# Shaping a minibinder against a DUF2087 protein

The target is a bacterial DUF2087 domain-containing protein, or possibly one domain of it.

Target sequence: MPTLTLVPENWEQDFAYQRVRHLIKERFRRDTLPDLNALLFLIGVQELGRWQADFTKEEKRDLMHVAVCRLLAEDGHYRFLGRDDDGWPHYELTSKIPPTDLKGQEELLKEKIIAYFGDLEAEEGFIG

Starting binder, 63 residues: NSSEEEMALYALKIFKKFYRAFKRENPNMTFEEILKEAVERFRPFLTKEERKLFIKIARERMQ

The two are predicted to dock like this:
Amino acid sequence: MPTLTLVPENWEQDFAYQRVRHLIKERFRRDTLPDLNALLFLIGVQELGRWQADFTKEEKRDLMHVAVCRLLAEDGHYRFLGRDDDGWPHYELTSKIPPTDLKGQEELLKEKIIAYFGDLEAEEGFIG
Amino acid sequence: NSSEEEMALYALKIFKKFYRAFKRENPNMTFEEILKEAVERFRPFLTKEERKLFIKIARERMQ
């Protein structure tokens, strides 16, 4: 009897991530599906707690870094240190080293992004 | 319905990878048999309407 011997791709994550991208596109009325960086930026803005039309290039990069720290703190890779006088959250890397390869880092971030926006959807009572 | 079509097209993208790998390991299986296997594996991740549209598009574009 033929059996499936191929190594399954992570279809659960792939479909879930795509669904998050569509949710964000619709909720923010975007013209195109957000990429990874756009999702990280939005998480960073959420964590900063204020919305601005005019973030600088450096601030956008810093917001994406805030997002990465927040997401990876869920597994203990970063530790929250507090907020500065301008409200920006600060993190430090712990001794628990995250994946170092680019593909592993992206897969982990996608997992955390799915969970992050899933929690927001539940809190806001998304009823489709 | 644009969202349902986009999800179905995404499922088609994944199915193309699945088809190549599955056909390579099971050269005697037909397109319809491989599609059935993919549908069963994709079932938990698609709505009923997305699944129906995926099947339609796969048959139209890969046959």

The target's site combines a loop, Pro2 to Pro8, with a helical surface bearing aromatic Trp11 and Phe15 and polar Glu12, Asp14, Gln18, Arg19, His22 and Lys25. All structures and binding effects here come from computation, not experiment. Each candidate is made from, and compared with, the best design so far, called the reference.

## Along the binder's first helix

Would mutating glutamate 25 to aspartate hurt how this binder sticks to the target?

Result: No, the prediction shows no real effect, and the reference stays. The shorter acid loses contact with target Leu6 but still hydrogen-bonds to the Thr5 backbone, suggesting that glutamate's extra reach is dispensable.

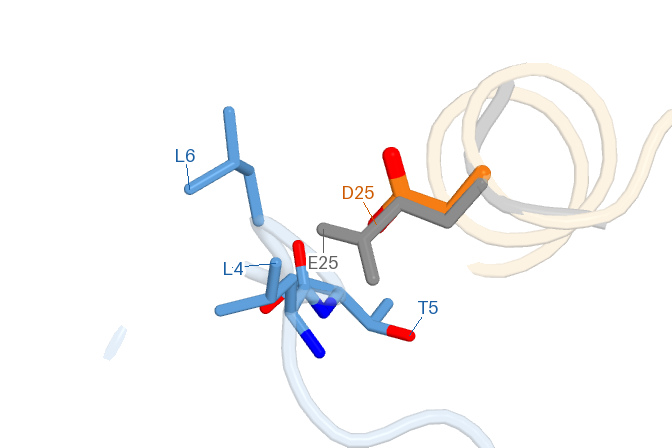
Glutamate 25 to aspartate near target Leu4, Thr5 and Leu6, with the old side chain gray, the new orange and target residues blue. Here and below, any dashes link polar atoms that lie close in one sampled model; the text goes by what most predictions agree on, which may be fewer bonds.

True or false: tyrosine 10 to glutamine, phenylalanine 22 to valine and arginine 41 to tryptophan would together cost some binding.

Result: True, binding is predicted to fall. In the reference, these residues touch target Leu4, Trp11, Asp14, Phe15 and Gln18. The candidate cannot be placed reliably, and no single mutation can be blamed.

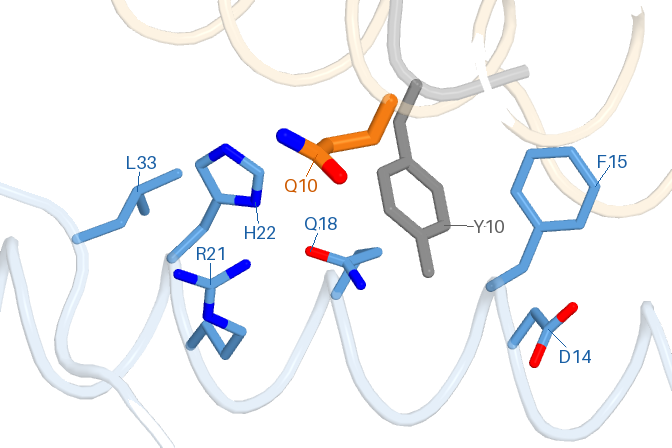
Tyrosine 10 to glutamine, with target Asp14, Phe15 and Gln18.

Does the binder lose or gain affinity with alanine 11 to lysine?

Result: It is predicted to lose affinity. Alanine's methyl group rests against target Phe15, where a long, charged lysine probably fits poorly, though no dependable bound structure emerges.

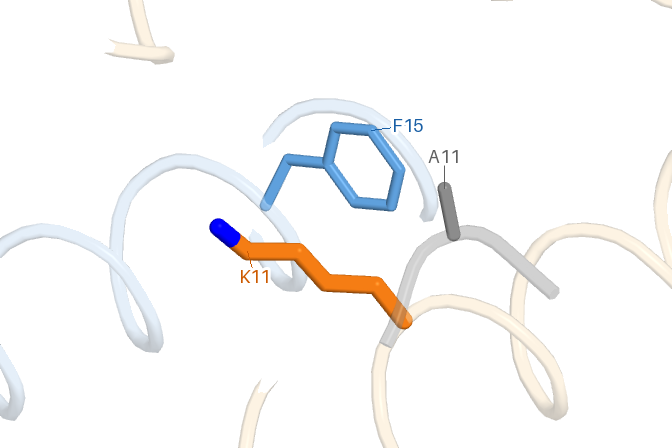
Alanine 11 to lysine, with target Phe15.

Would serine 3 to arginine, glutamate 6 to histidine and methionine 7 to lysine hurt binding?

Result: Yes, they are predicted to hurt. Binder Glu6 pairs with target Lys25 in the reference, and Met7 lies against target Gln18 and Arg19. The new arrangement is uncertain, but this basic patch may repel added positive charge.

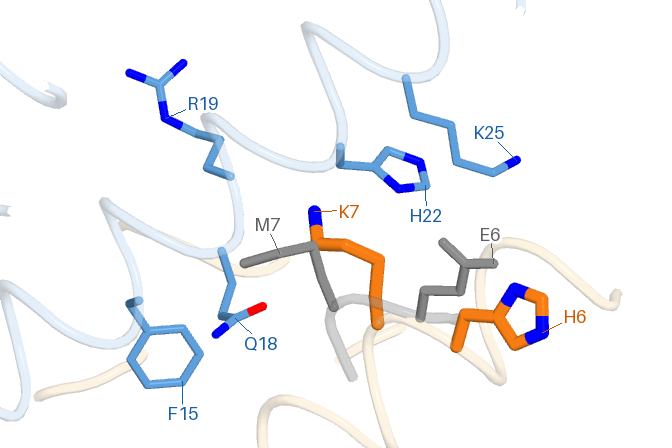
Methionine 7 to lysine and glutamate 6 to histidine, with target Arg19, His22 and Lys25.

## Around target Phe15 and Arg19

True or false: phenylalanine 45 to valine would cost the binder some of its grip.

Result: False; modelled binding is retained, and the reference is unchanged. Valine keeps the contacts with target Glu12, Phe15 and Arg19 and adds Trp11, so a smaller hydrophobic group seems sufficient. Elsewhere, binder Glu6 loses its salt bridge.

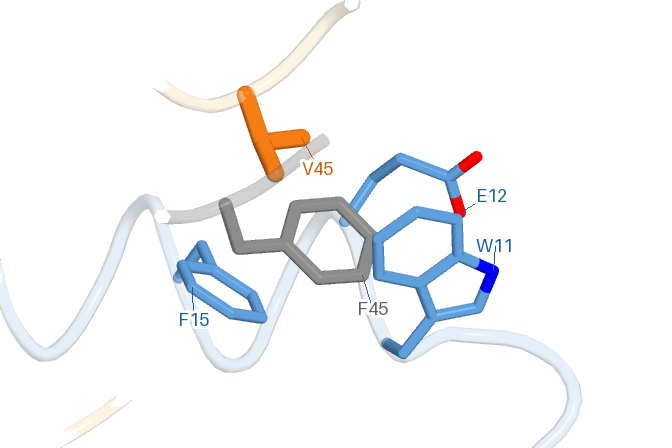
Phenylalanine 45 to valine, with target Trp11, Glu12 and Phe15.

Is affinity lost or gained with alanine 11 to serine plus lysine 17 to alanine?

Result: A gain is predicted, and this candidate becomes the reference. Serine only grazes target Phe15, while alanine brushes target Leu6 to Pro8, where lysine has no lasting contact. The benefit may be indirect, since binder Ser3 gains a hydrogen bond to target His22, and binder Tyr10 bonds to target Asp14 and the Phe15 backbone.

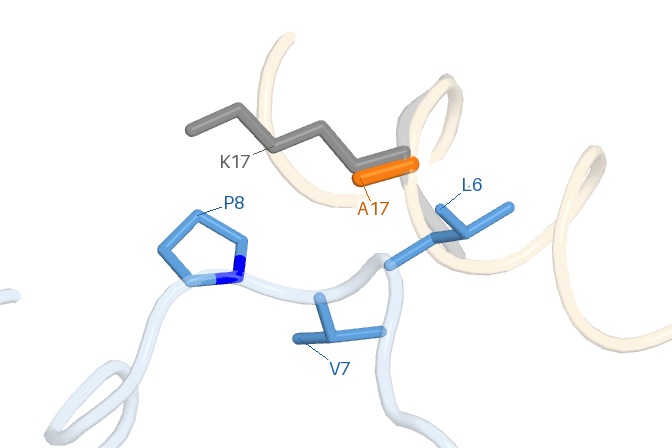
Lysine 17 to alanine, with target Leu6, Val7 and Pro8.

Would serine 11 to valine with glutamate 50 to tyrosine weaken binding?

Result: Yes, a large loss is predicted, with no trustworthy placement. Tyrosine cannot reproduce glutamate's salt bridge to target Arg19, and branched valine may crowd target Phe15. Either could be responsible.

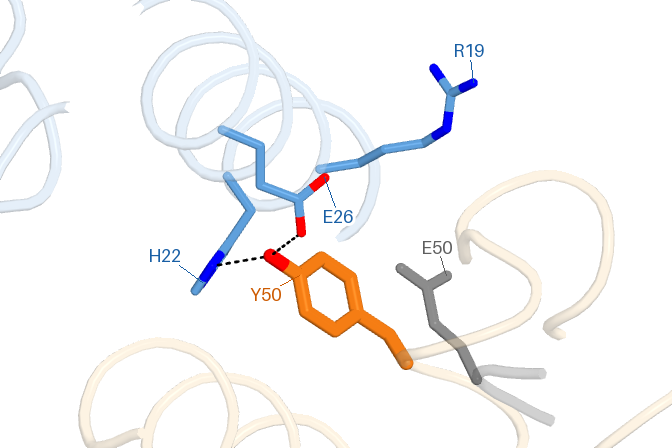
Glutamate 50 to tyrosine, with target Arg19, His22 and Glu26.

## Facing the target's loop

True or false: phenylalanine 18 to threonine with arginine 20 to valine would cost binding.

Result: True, computed binding drops sharply. The reference's ring lies against target Val7 and Trp11, whereas its arginine hardly reaches target Leu6. Lost hydrophobic contact is a plausible cause, though the new structure is uncertain and the mutations come together.

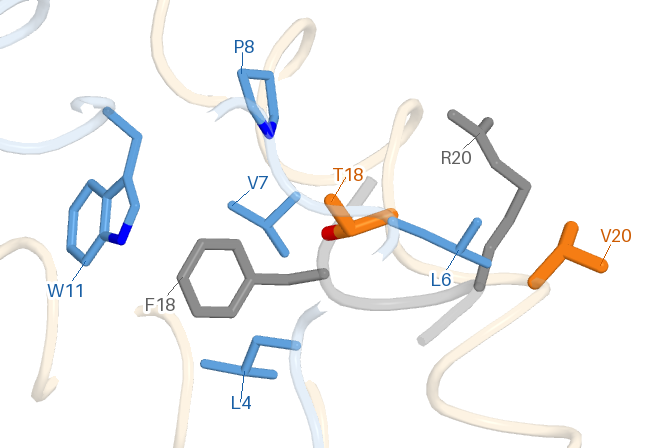
Phenylalanine 18 to threonine and arginine 20 to valine, overlaid on the reference pose with target Leu6, Val7 and Trp11.

Does combining lysine 16 to alanine, alanine 21 to glutamate and phenylalanine 22 to threonine lower or raise affinity?

Result: It greatly lowers predicted affinity. Binder Lys16 has no stable partner, Ala21 skims target Leu6 and Val7, and Phe22 meets target Pro2 and Leu4. A charge beside this nonpolar stretch may be costly, but without a reliable complex the cause stays open.

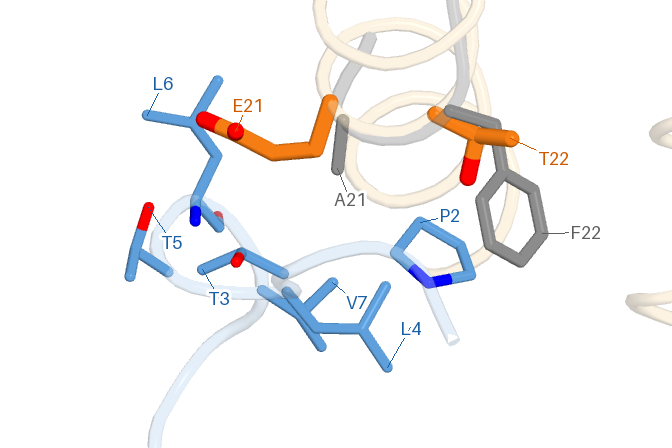
Alanine 21 to glutamate and phenylalanine 22 to threonine, overlaid on the reference pose with target Pro2 through Val7.

Would alanine 21 to proline hurt the binder's hold?

Result: Yes, it is expected to. Proline reaches target Leu4, but binder Ile14 leaves target Phe15, and binder Ser3 loses its hydrogen bond. Lacking a backbone amide hydrogen, proline may distort the helix that carries them.

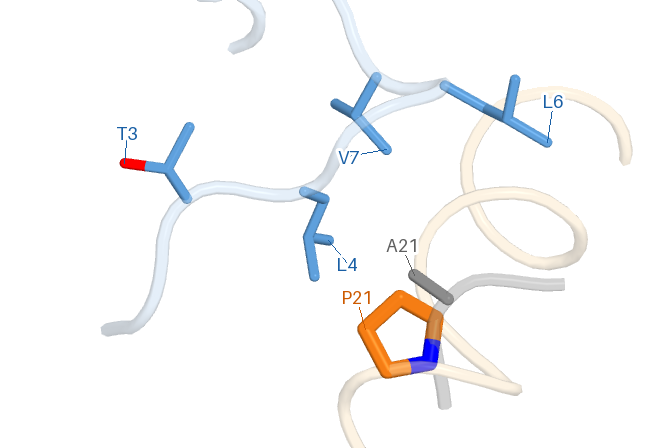
Alanine 21 to proline, with target Leu4, Leu6 and Val7.

True or false: phenylalanine 22 to methionine would give up some binding.

Result: True, the model shows a loss. Flexible methionine does not settle on target Pro2 and Leu4 as the ring does, and binder Phe18 parts from target Trp11. New contacts elsewhere apparently fail to compensate.

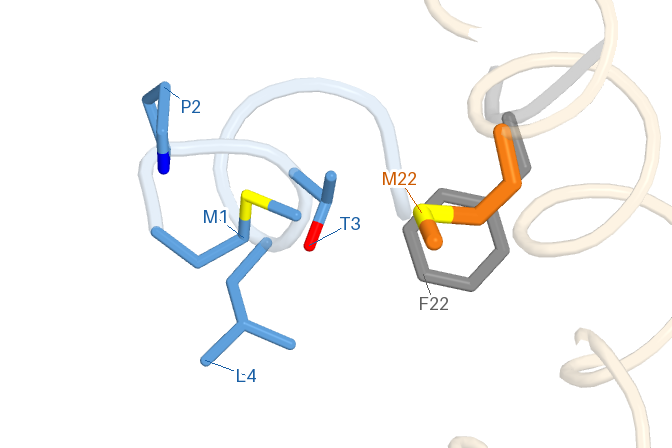
Phenylalanine 22 to methionine, with target Met1 through Leu4.

## Across the target's helical surface

Does tyrosine 10 to phenylalanine lose or gain affinity?

Result: It gains predicted affinity and is carried forward. Removing the hydroxyl sacrifices hydrogen bonds, yet the ring still covers target Asp14, Phe15 and Gln18, and binder Ser11 now sits against Phe15. Perhaps those bonds do not repay the cost of stripping water from the hydroxyl.

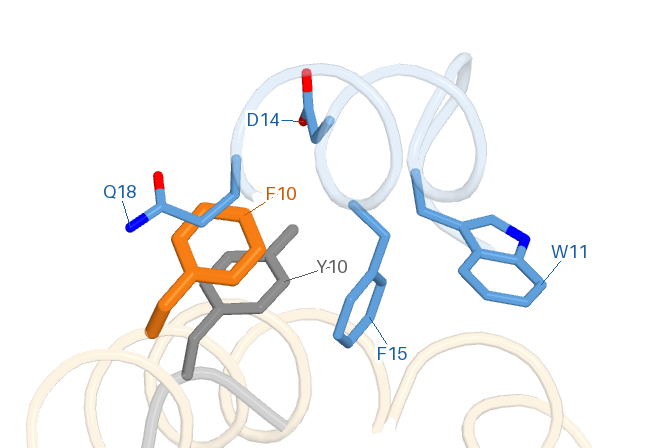
Tyrosine 10 to phenylalanine, with target Asp14, Phe15 and Gln18.

Would glutamate 6 to histidine, alanine 17 to tyrosine and glutamate 37 to leucine impair binding?

Result: No, little change is predicted, so the reference stands. Histidine trades the salt bridge with target Lys25 for a hydrogen bond to His22, tyrosine adds target Val7, and leucine lets go of target Pro2. These shifts may cancel.

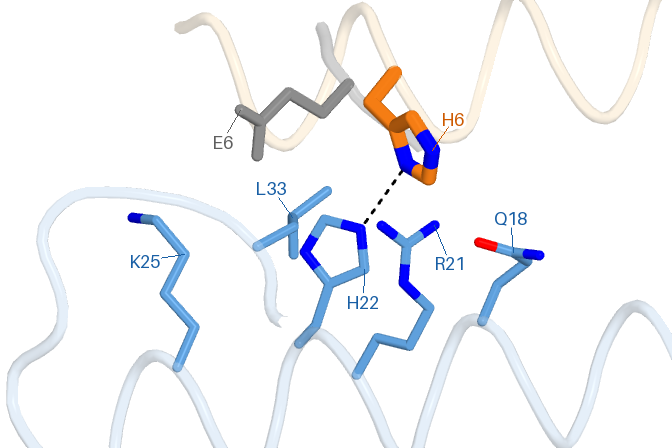
Glutamate 6 to histidine, with target Gln18, His22, Lys25 and Leu33.

## Around target Trp11

True or false: phenylalanine 18 to leucine would cost some binding.

Result: True, weaker binding is expected. Leucine only skims target Val7 and Trp11, which the ring contacts firmly. Being hydrophobic seems insufficient here without a suitable reach or shape.

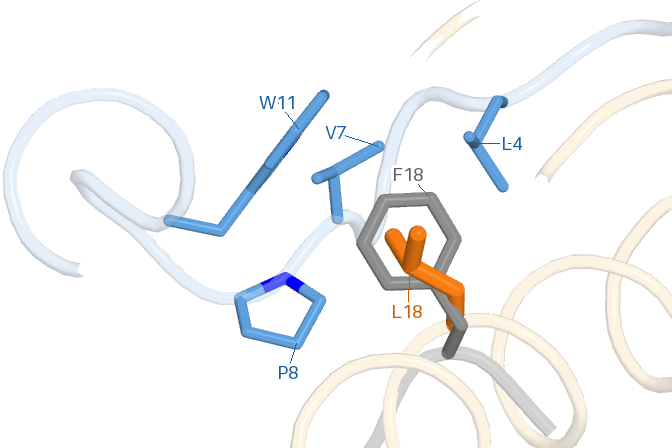
Phenylalanine 18 to leucine, with target Leu4, Val7, Pro8 and Trp11.

Is affinity lost or gained with serine 3 to glutamate, phenylalanine 18 to methionine and phenylalanine 22 to threonine?

Result: Computed affinity rises, and all three enter the reference. Glutamate forms a salt bridge with target Arg19. Long, unbranched methionine nestles among target Leu4, Leu6, Val7 and Trp11, while threonine keeps the Leu4 contact and hydrogen-bonds to the target's Thr5 backbone. Their separate contributions are unknown.

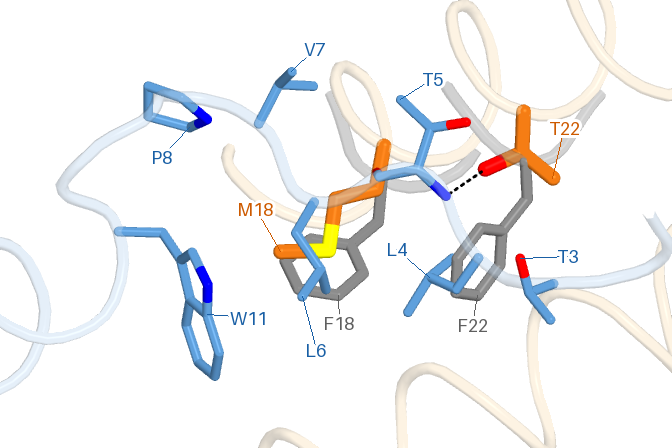
Phenylalanine 18 to methionine and phenylalanine 22 to threonine, with target Leu4 through Val7 and Trp11.

Would phenylalanine 42 to valine hurt how the binder sticks?

Result: Yes, it is predicted to hurt badly. Valine still touches target Trp11 and Phe15, so its contacts do not explain the drop. Elsewhere, binder Met7 and Met18 lose target His22 and Val7, respectively; the larger ring may brace the interface.

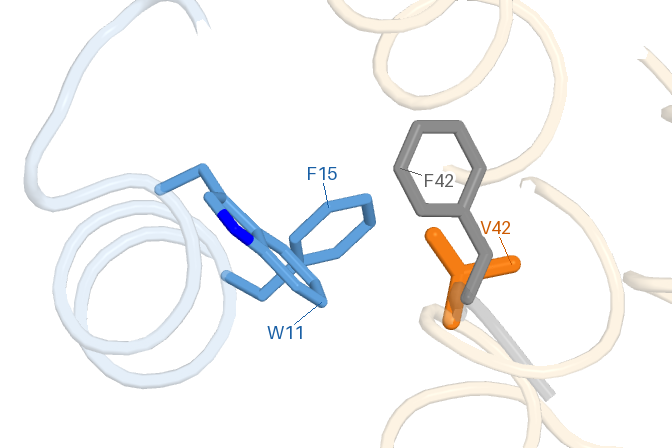
Phenylalanine 42 to valine, with target Trp11 and Phe15.

True or false: phenylalanine 10 to tyrosine with alanine 21 to valine would cost binding.

Result: True, the predicted loss is large, and the binder's position becomes uncertain. Restoring the hydroxyl beside target Asp14 reverses an earlier gain, and valine may crowd target Thr5, where alanine fits.

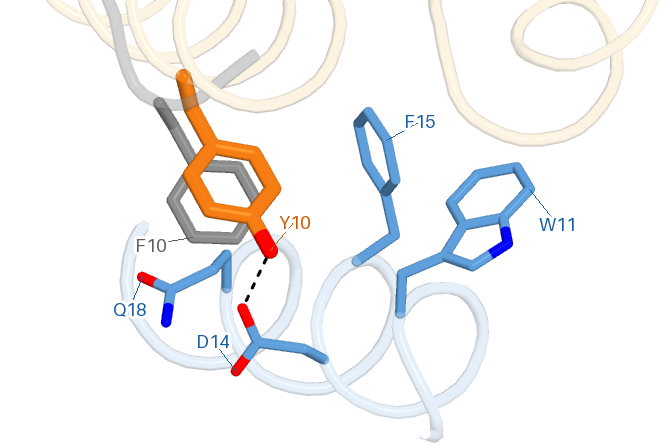
Phenylalanine 10 to tyrosine, with target Asp14, Phe15 and Gln18.

## The whole interface

The best design carries serine 3 to glutamate, tyrosine 10 to phenylalanine, alanine 11 to serine, lysine 17 to alanine, phenylalanine 18 to methionine and phenylalanine 22 to threonine. It is predicted to bind far better than the start, through a confidently modelled interface.

Final sequence: NSEEEEMALFSLKIFKAMYRATKRENPNMTFEEILKEAVERFRPFLTKEERKLFIKIARERMQ

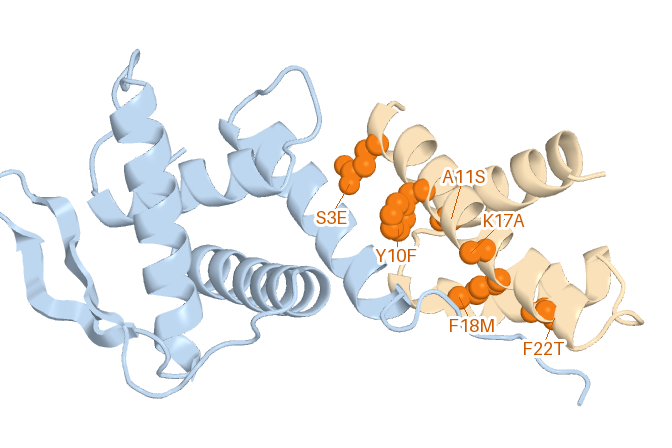
The final complex, with the target pale blue, the binder pale orange and side chains that differ from the start as orange spheres.

The predictions favor a hydrophobic cover over target Trp11 and Phe15, built from binder Phe10, Ile14, Met18, Phe42, Phe45 and Leu46. Position 10 prefers phenylalanine to tyrosine, and position 42 needs more than valine, which position 45 tolerates. Along the target's loop, they favor a long nonpolar side chain at binder position 18 and, in combination with Met18 and Glu3, a hydrogen-bonding threonine at 22. Acids at binder positions 3 and 50 complement target Arg19.

They also favor small residues at binder positions 11 and 21. The changes to avoid are lysine at 11, proline at 21, leucine at 18, methionine at 22 and, less certainly, added positive charge facing target Arg19, His22 and Lys25.